# Side-chain replacements in a minibinder against GliT

The target was the GliT protein from Sordariomycetes, possibly a single domain of it, and the binder was an 86-residue miniprotein.

Target sequence: MLHDVLIIGAGPAGLATATALSRQLYTSVLFDSGLYRNARATTMHNVLGFDHVPPAAFRAKAREDIKARYAESVIFADVEVLKTSKVKEGLFSAEDAEGKTWLGRRLVLATGVTDIMM

Starting design: SKKYEKILKKIKKKLKPYGGDLYFIHIDPDMQPFAGGKPQLVVARFVDLDKSEEDAKKEKKLAKKAVKQAKKLAKKYGLKLIVANQ

This is the structural model for those sequences.
Amino acid sequence: MLHDVLIIGAGPAGLATATALSRQLYTSVLFDSGLYRNARATTMHNVLGFDHVPPAAFRAKAREDIKARYAESVIFADVEVLKTSKVKEGLFSAEDAEGKTWLGRRLVLATGVTDIMM
Amino acid sequence: SKKYEKILKKIKKKLKPYGGDLYFIHIDPDMQPFAGGKPQLVVARFVDLDKSEEDAKKEKKLAKKAVKQAKKLAKKYGLKLIVANQ
């Protein structure tokens, strides 16, 4: 199955991106995996600005809201992504730790700390 | 809303010079994520994995400038900035 956007990371940036894409009628897969392994895949070692990470309750509420409102647009993949690749122009793959390959037209890396201004 | 559509067009125009990659840029007026209570300006970079190390460094520099400009625009229009640019 081909999705519009693969979003690696389900922190504030990933959640907000999936919501905004869904409001524009795009589909997405939102990968919620271990932060440290995603940082290695992107060559990031640390989550800078970690003091702005929202409490677990806020993240859970955001997931519930997306599932209630955008179930047809957002797939939650609660699995580690081991590798991302560009298959060809306009086609990206994500290989997860359970051996599944996911396909998308675009790739967003949302594994770092969200710079929430204001 | 027509208000946020006009603001979004202005923001997209001001951010246009800052990259070889396509950014997803949108204002989410109905969302109140993380108890902010303001409309969100979402700026998400679509990654291109085939770039040379030189082009990747150039893109990172342009992306930093794009985020800096997006911060100014979010402040100007009373928006909460969310960036997916890793």

The binder's strands lay against the target helix carrying Ala13, Ala16, Ala20, Arg23 and Gln24, with binder Phe34 reaching toward target Phe58. The binder loop from Phe46 to Asp50 met the target's strands around Leu107, while binder Lys71 and Leu81 rested on target Met117.

All structures and binding outcomes here were computed, and none was measured. Each design was built on the best one so far, called the reference, and compared with it.

## Phe46Arg + Lys80Gln

Phe46Arg + Lys80Gln ranked far worse than the starting design, and no reliable complex was predicted. Binder Phe46 had covered target Val5, Arg106 and Val108, whereas Lys80 had only grazed the target. Putting a positive charge on a largely hydrophobic patch, next to another arginine, was the likelier cause, although the replacements were not separated.

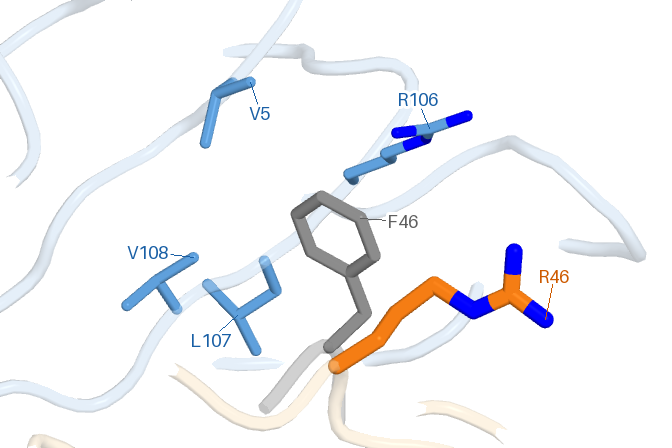
Phe46Arg beside target Val5, Arg106, Leu107 and Val108, with the old side chain in gray, the new one in orange and target residues in blue. These views use one predicted model apiece and draw its polar contacts as dashes; the description keeps to bonds found in a majority of the models.

## His26Phe + Asp50Tyr + Ala84Ile + Gln86Tyr

The predicted effect of His26Phe + Asp50Tyr + Ala84Ile + Gln86Tyr was strongly negative, again without a trustworthy pose. Binder His26 had hydrogen-bonded to target Gln24, which a phenylalanine side chain cannot do. Binder Asp50 had rested on target Lys86, Gln86 on target Leu109, and Ala84 near target Ala13 and Thr17. Every replacement added bulk, so crowding was plausible, but none could be singled out.

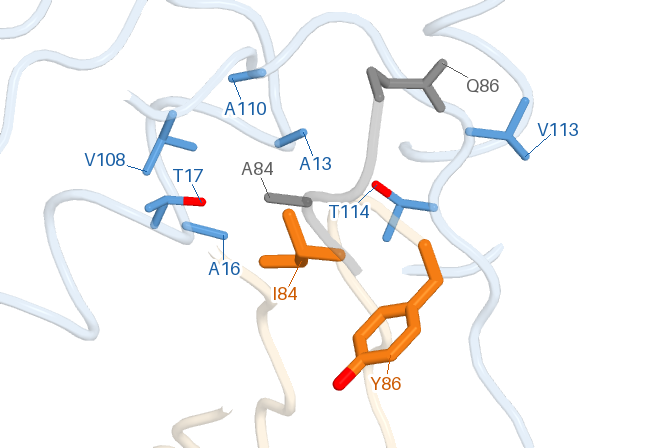
Ala84Ile and Gln86Tyr near target Ala13, Thr17, Val108, Ala110 and Val113.

## Asp28Glu + Ile82Val + Ala84Leu + Gln86Tyr

With Asp28Glu + Ile82Val + Ala84Leu + Gln86Tyr, the design came out behind in the prediction. Glu28 kept the salt bridge to target Arg23, and Leu84 reached target Ala16 and Val113. However, Val82 lost target Ala13 and Ala16, Tyr86 left target Leu109, and the binder's second strand gave up some packing. The larger residues may have shifted the sheet on the target.

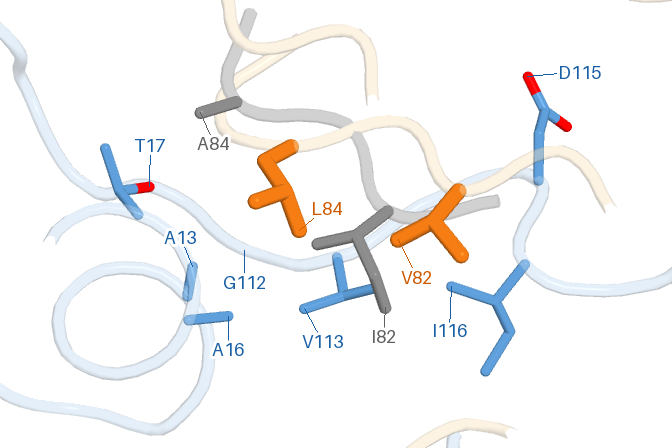
Ala84Leu and Ile82Val among target Ala13, Ala16, Thr17, Val113 and Ile116.

## Ala35Asp + Arg45Ala

Ala35Asp + Arg45Ala was predicted to be harmful. Binder Ala35 had brushed target Phe58, and Asp35 made no lasting contact. Position 45 stayed marginal to target Leu107 and Val108, but neighbouring binder Phe46 lost target Val5. Alanine favors strands only weakly and may have loosened this segment; the contacts alone explained little.

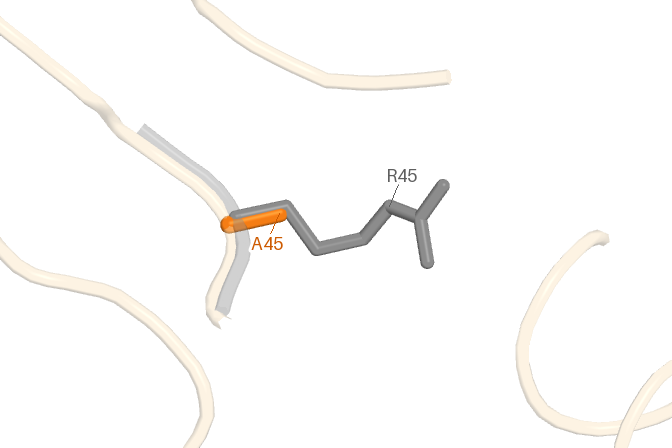
Arg45Ala, with no target residue close enough to be drawn.

## Leu49Thr + Ile82Ser

Leu49Thr + Ile82Ser ranked about level with the reference, which stayed in place. Thr49 gave up the leucine's packing on target Thr84, Ser85, Phe92 and Leu107, and Ser82 only skimmed the helix where isoleucine had packed. Binder Ala44 gained target Thr17. Both hydrophobic side chains apparently mattered less than their contacts suggested.

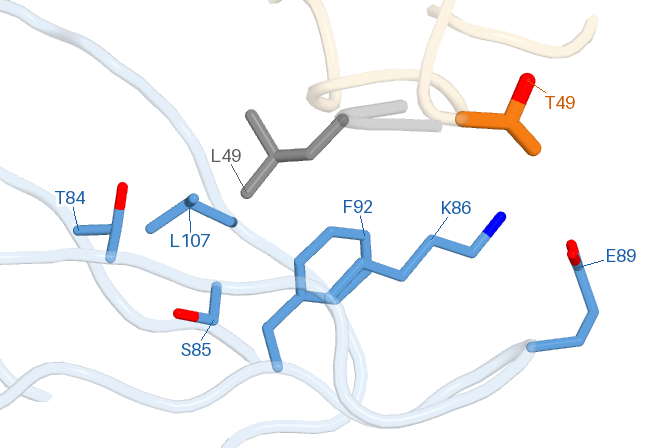
Leu49Thr beside target Thr84, Ser85, Lys86, Phe92 and Leu107.

## Asp30Thr + Ala44Ile

Asp30Thr + Ala44Ile fell far behind in the prediction. Thr30 could not keep the aspartate's salt bridge with target Arg23. Ile44, in the second strand, touched target Thr17 as well as Val108, while binder Ile82 lost target Ala13. The missing charge could have been responsible, as could a branched side chain wedging the sheet away from the helix.

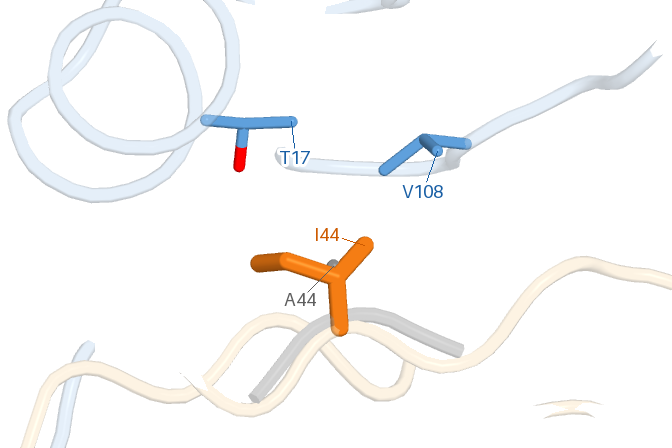
Ala44Ile next to target Thr17 and Val108.

## Lys80Val

Lys80Val was predicted to be helpful and became the reference. Like the lysine, Val80 made only glancing contact with target Met117 and Met118, now also with Ile116, and binder His26 lost its packing on target Ala20. New contacts therefore did not explain the gain. Valine may have steadied the third strand, or suited these hydrophobic neighbours better than a charge did.

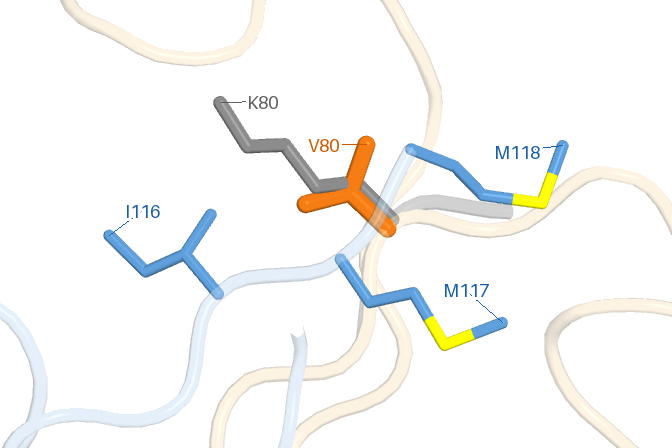
Lys80Val near target Ile116, Met117 and Met118.

## Phe24Met + His26Asp + Pro33Glu + Gln40Phe

Phe24Met + His26Asp + Pro33Glu + Gln40Phe ranked better, and all four were carried forward. Met24 kept target Ala20 and Leu21 and traded Gln24 for Thr17. Asp26 gave up the hydrogen bond to target Gln24 and took over the Arg23 salt bridge from binder Asp28. Glu33 had no stable contact, but Phe40 packed on target Phe58 where glutamine had made none.

Binder Met31 also settled on target Phe58, Asp30 paired with target Arg69, and the Ile27 backbone hydrogen-bonded to target Arg23. Both the hydrophobic cluster and the rearranged charges could have contributed.

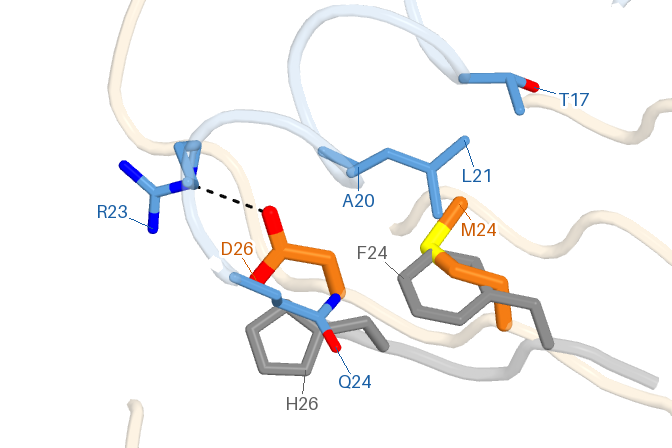
Phe24Met and His26Asp along target Thr17, Ala20, Leu21, Arg23 and Gln24.

## Ala84Tyr

On its own, Ala84Tyr had a negative predicted effect. The alanine had scarcely touched the target, whereas the ring packed on target Ala13 and the stretch from Leu109 to Gly112, and binder Asn85 gained a backbone hydrogen bond with target Val113. More contact did not bring a better rank. As with the earlier isoleucine and leucine, the site may have accepted bulk only with strain.

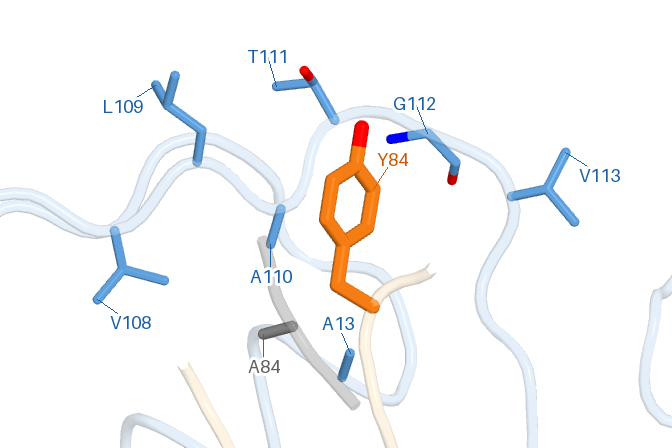
Ala84Tyr against target Ala13, Leu109, Ala110, Thr111 and Gly112.

## Met24Leu + Asp28Thr + Phe40Gln + Ile82Val

The combination Met24Leu + Asp28Thr + Phe40Gln + Ile82Val ranked worse. Leu24 retained the methionine's contacts, Thr28 packed on target Ala20, and Val82 lost target Ile116. Gln40 no longer reached target Phe58, while binder Met31 and Phe34 lost part of their packing nearby. Since position 82 had tolerated serine, thinning of the cluster around target Phe58 seemed the likeliest explanation.

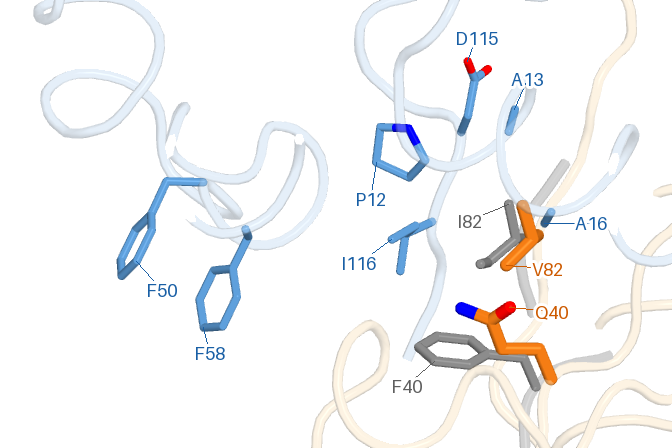
Ile82Val and Phe40Gln with target Ala13, Ala16, Phe50, Phe58 and Ile116.

## Leu81Thr

Leu81Thr was predicted to be harmless but offered no gain, so the reference kept leucine. The threonine lost both the packing and the backbone hydrogen bond with target Met117. Meanwhile binder Lys71 formed a salt bridge with target Asp115, and Ile82 picked up target Pro12 and Thr114. This end of the target seemed able to settle in more than one way.

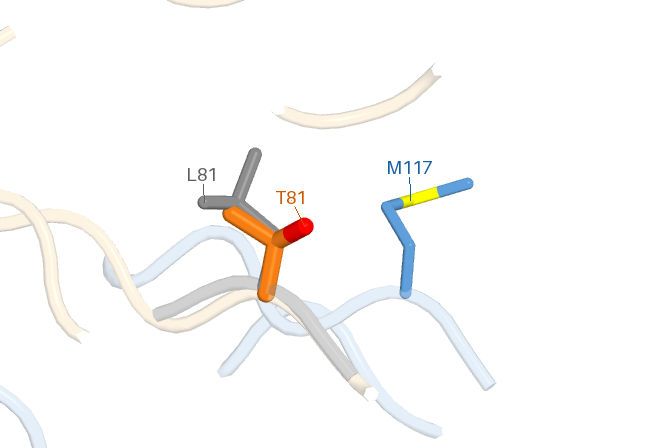
Leu81Thr beside target Met117.

## Lys71Leu + Leu81Tyr

Lys71Leu + Leu81Tyr came out behind the reference in the prediction. Both positions still packed on target Met117, and the backbone hydrogen bond from position 81 survived, so the contacts gave no explanation. The cost may have arisen within the binder, where the second helix lost a charge and the third strand took on a larger side chain.

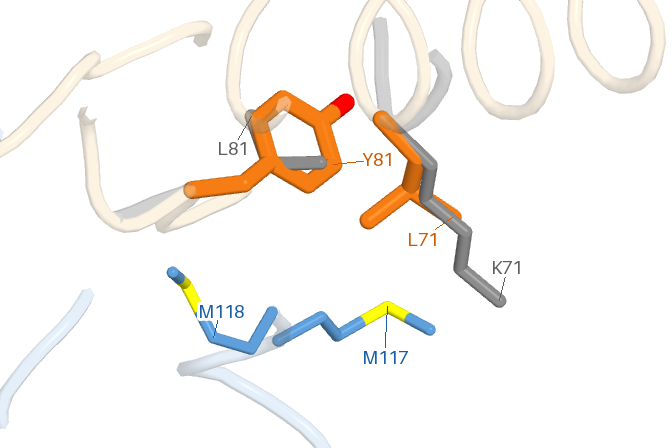
Leu81Tyr and Lys71Leu near target Met117 and Met118.

## Leu49Lys

Leu49Lys left the ranking essentially unchanged and was not kept. The lysine abandoned the packing on target Ser85, Lys86 and Phe92, and binder Asp48 lost its salt bridge to target Lys86. Binder Val80 gained target Met117. Together with the threonine result, this suggested that position 49 did not need to be hydrophobic.

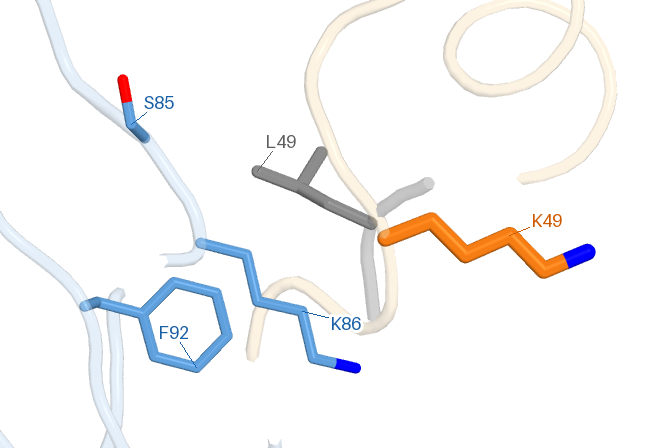
Leu49Lys near target Ser85, Lys86 and Phe92.

## Met24Phe + Asp26Ala + Pro29Thr + Leu49Lys

The predicted effect of Met24Phe + Asp26Ala + Pro29Thr + Leu49Lys was neutral, and the reference stood. Phe24 resumed its original packing, Thr29 stayed peripheral, and Lys49 hydrogen-bonded to target Thr84. Ala26 lost the salt bridge to target Arg23, but binder Asp28 took it back. Either aspartate could apparently serve that arginine, and Met24 did not seem essential to the earlier gain.

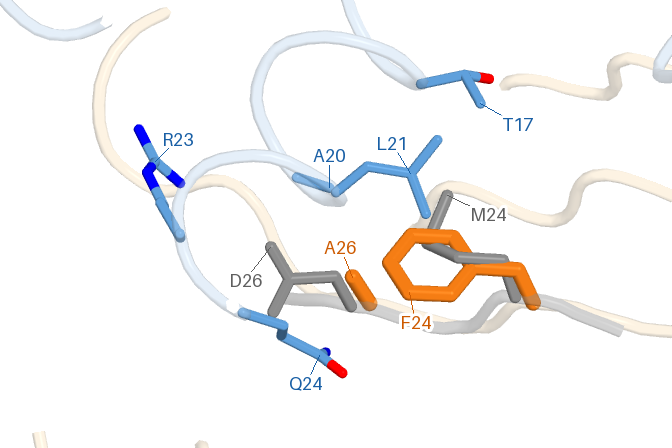
Met24Phe and Asp26Ala facing target Thr17, Ala20, Leu21, Arg23 and Gln24.

## Phe40Met + Ala44Ile + Arg45Ala + Lys71Leu

Phe40Met + Ala44Ile + Arg45Ala + Lys71Leu was predicted to be very harmful. Met40 lost target Phe58, Leu71 slipped off target Met117, and Ala45 remained marginal. Ile44 packed on target Thr17 and Val108, while binder Met24 lost its hold on that threonine. Each position had already featured in a lower-ranked design, so blame could not be assigned, though crowding at 44 fitted both isoleucine results.

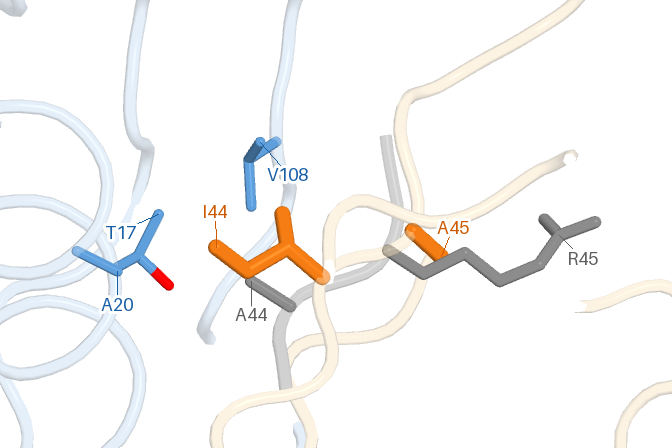
Ala44Ile and Arg45Ala near target Thr17, Ala20 and Val108.

## Met24Val + Asp26Ala + Phe34His + Leu49Ala

A large drop in predicted rank followed Met24Val + Asp26Ala + Phe34His + Leu49Ala. Val24 retained only target Leu21, and Ala49 only target Lys86. Ala26 lost the salt bridge to target Arg23, this time with no substitute. The more polar His34 kept target Phe58 but lost Val53, Ala57 and Lys61. Earlier tolerance at 26 and 49 pointed toward reduced packing at 24 and 34, though the unpaired arginine may also have counted.

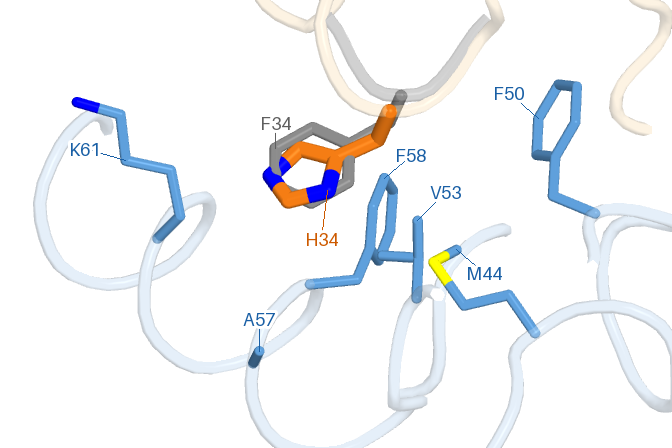
Phe34His among target Phe50, Val53, Ala57, Phe58 and Lys61.

## Met24Gln + Ala44Lys

Met24Gln + Ala44Lys ranked far worse, and the complex could not be modelled with confidence. Binder Met24 had covered target Thr17, Ala20 and Leu21, with Ala44 also against Thr17. A polar amide and a long charged side chain would probably be costly to bury on this mostly nonpolar face, and either might have sufficed.

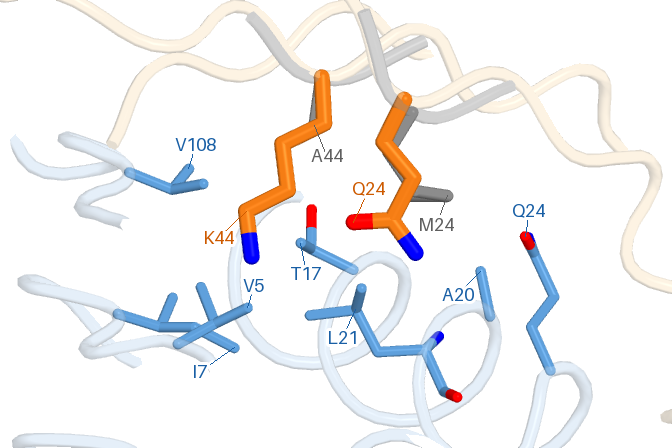
Met24Gln and Ala44Lys laid onto the earlier design's pose, near target Val5, Thr17, Ala20, Leu21 and Val108.

## Met31Tyr + Arg45Val

Met31Tyr + Arg45Val came out ahead in the prediction and became the reference. Tyr31 preserved the packing on target Phe58, Lys61 and Ala62 and added a hydrogen bond to Asp65, a good match for a hydrophobic patch with a polar rim. Val45 stayed marginal but may have stiffened the strand. Binder Gln86 also gained a backbone hydrogen bond with target Gly112. The two replacements shared the credit.

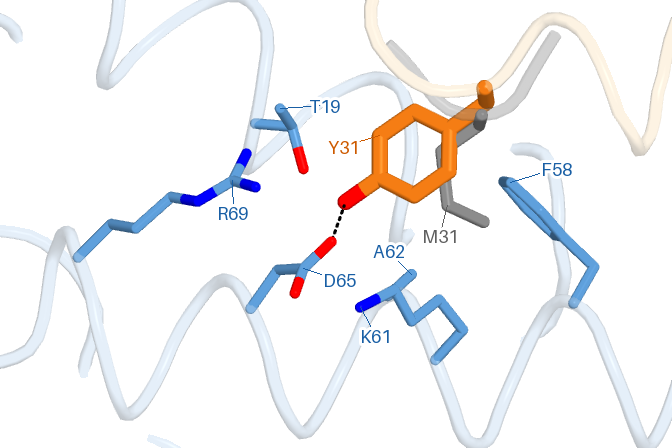
Met31Tyr beside target Phe58, Lys61, Ala62, Asp65 and Arg69.

## Phe34Leu + Gln86Asp

For Phe34Leu + Gln86Asp, the predicted effect was negative. Leu34 lost target Phe50 and Ala57, and binder Tyr31 lost its hydrogen bond to target Asp65. Asp86 kept target Leu109 but dropped the backbone bond to Gly112. Leucine, like histidine, covered less of the patch than phenylalanine, which may explain the result, although Asp86 could have contributed.

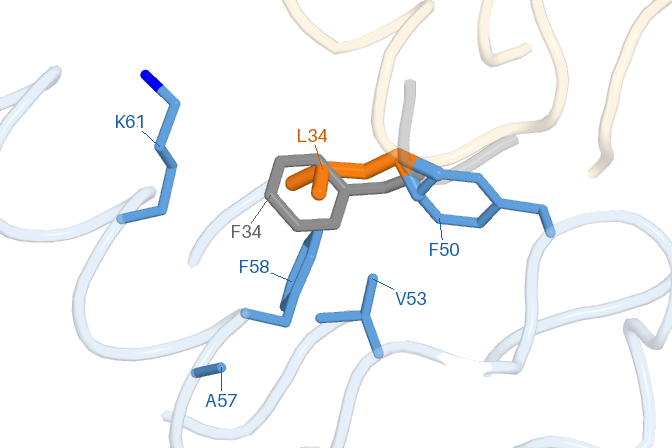
Phe34Leu against target Phe50, Val53, Ala57, Phe58 and Lys61.

## The resulting design

The best design was the one that added Met31Tyr + Arg45Val to the previously retained Lys80Val and Phe24Met + His26Asp + Pro33Glu + Gln40Phe. It ranked far better than the start, with a confidently predicted interface.

Final sequence: SKKYEKILKKIKKKLKPYGGDLYMIDIDPDYQEFAGGKPFLVVAVFVDLDKSEEDAKKEKKLAKKAVKQAKKLAKKYGLVLIVANQ

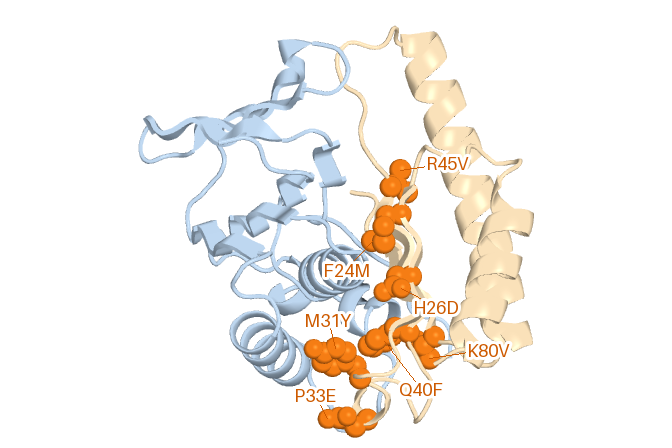
The whole final complex, with the target in pale blue, the binder in pale orange and side chains that differ from the start as orange spheres.

## What this target wants from a binder

Most replacements came in groups, so most of these preferences remain inferences. The predictions favored an aromatic cluster around target Phe58, made of binder Phe34, Phe40 and Tyr31, with the tyrosine also reaching target Asp65. Over target Ala20 and Leu21, they favored a sizeable hydrophobic residue at binder position 24, either methionine or phenylalanine. They also favored acidic partners for the target's arginines: binder Asp26 or Asp28 for Arg23, and Asp30 for Arg69.

Against the target's strands, the favored designs kept binder Phe46 on target Val5 and Val108, along with backbone hydrogen bonds from binder Val47 and Gln86. Valine was preferred at binder position 80, and possibly at 45, despite little direct contact. Positions 49, 81 and 82 tolerated some polar replacements.

The predictions argued against enlarging binder Ala44 or Ala84, putting polar or charged side chains at 24 or 46, and shrinking the rings at 34 and 40. Extra contacts alone were a poor guide, and the favored pattern was small residues where the binder's sheet lay close to the target, with large rings on the patch around target Phe58.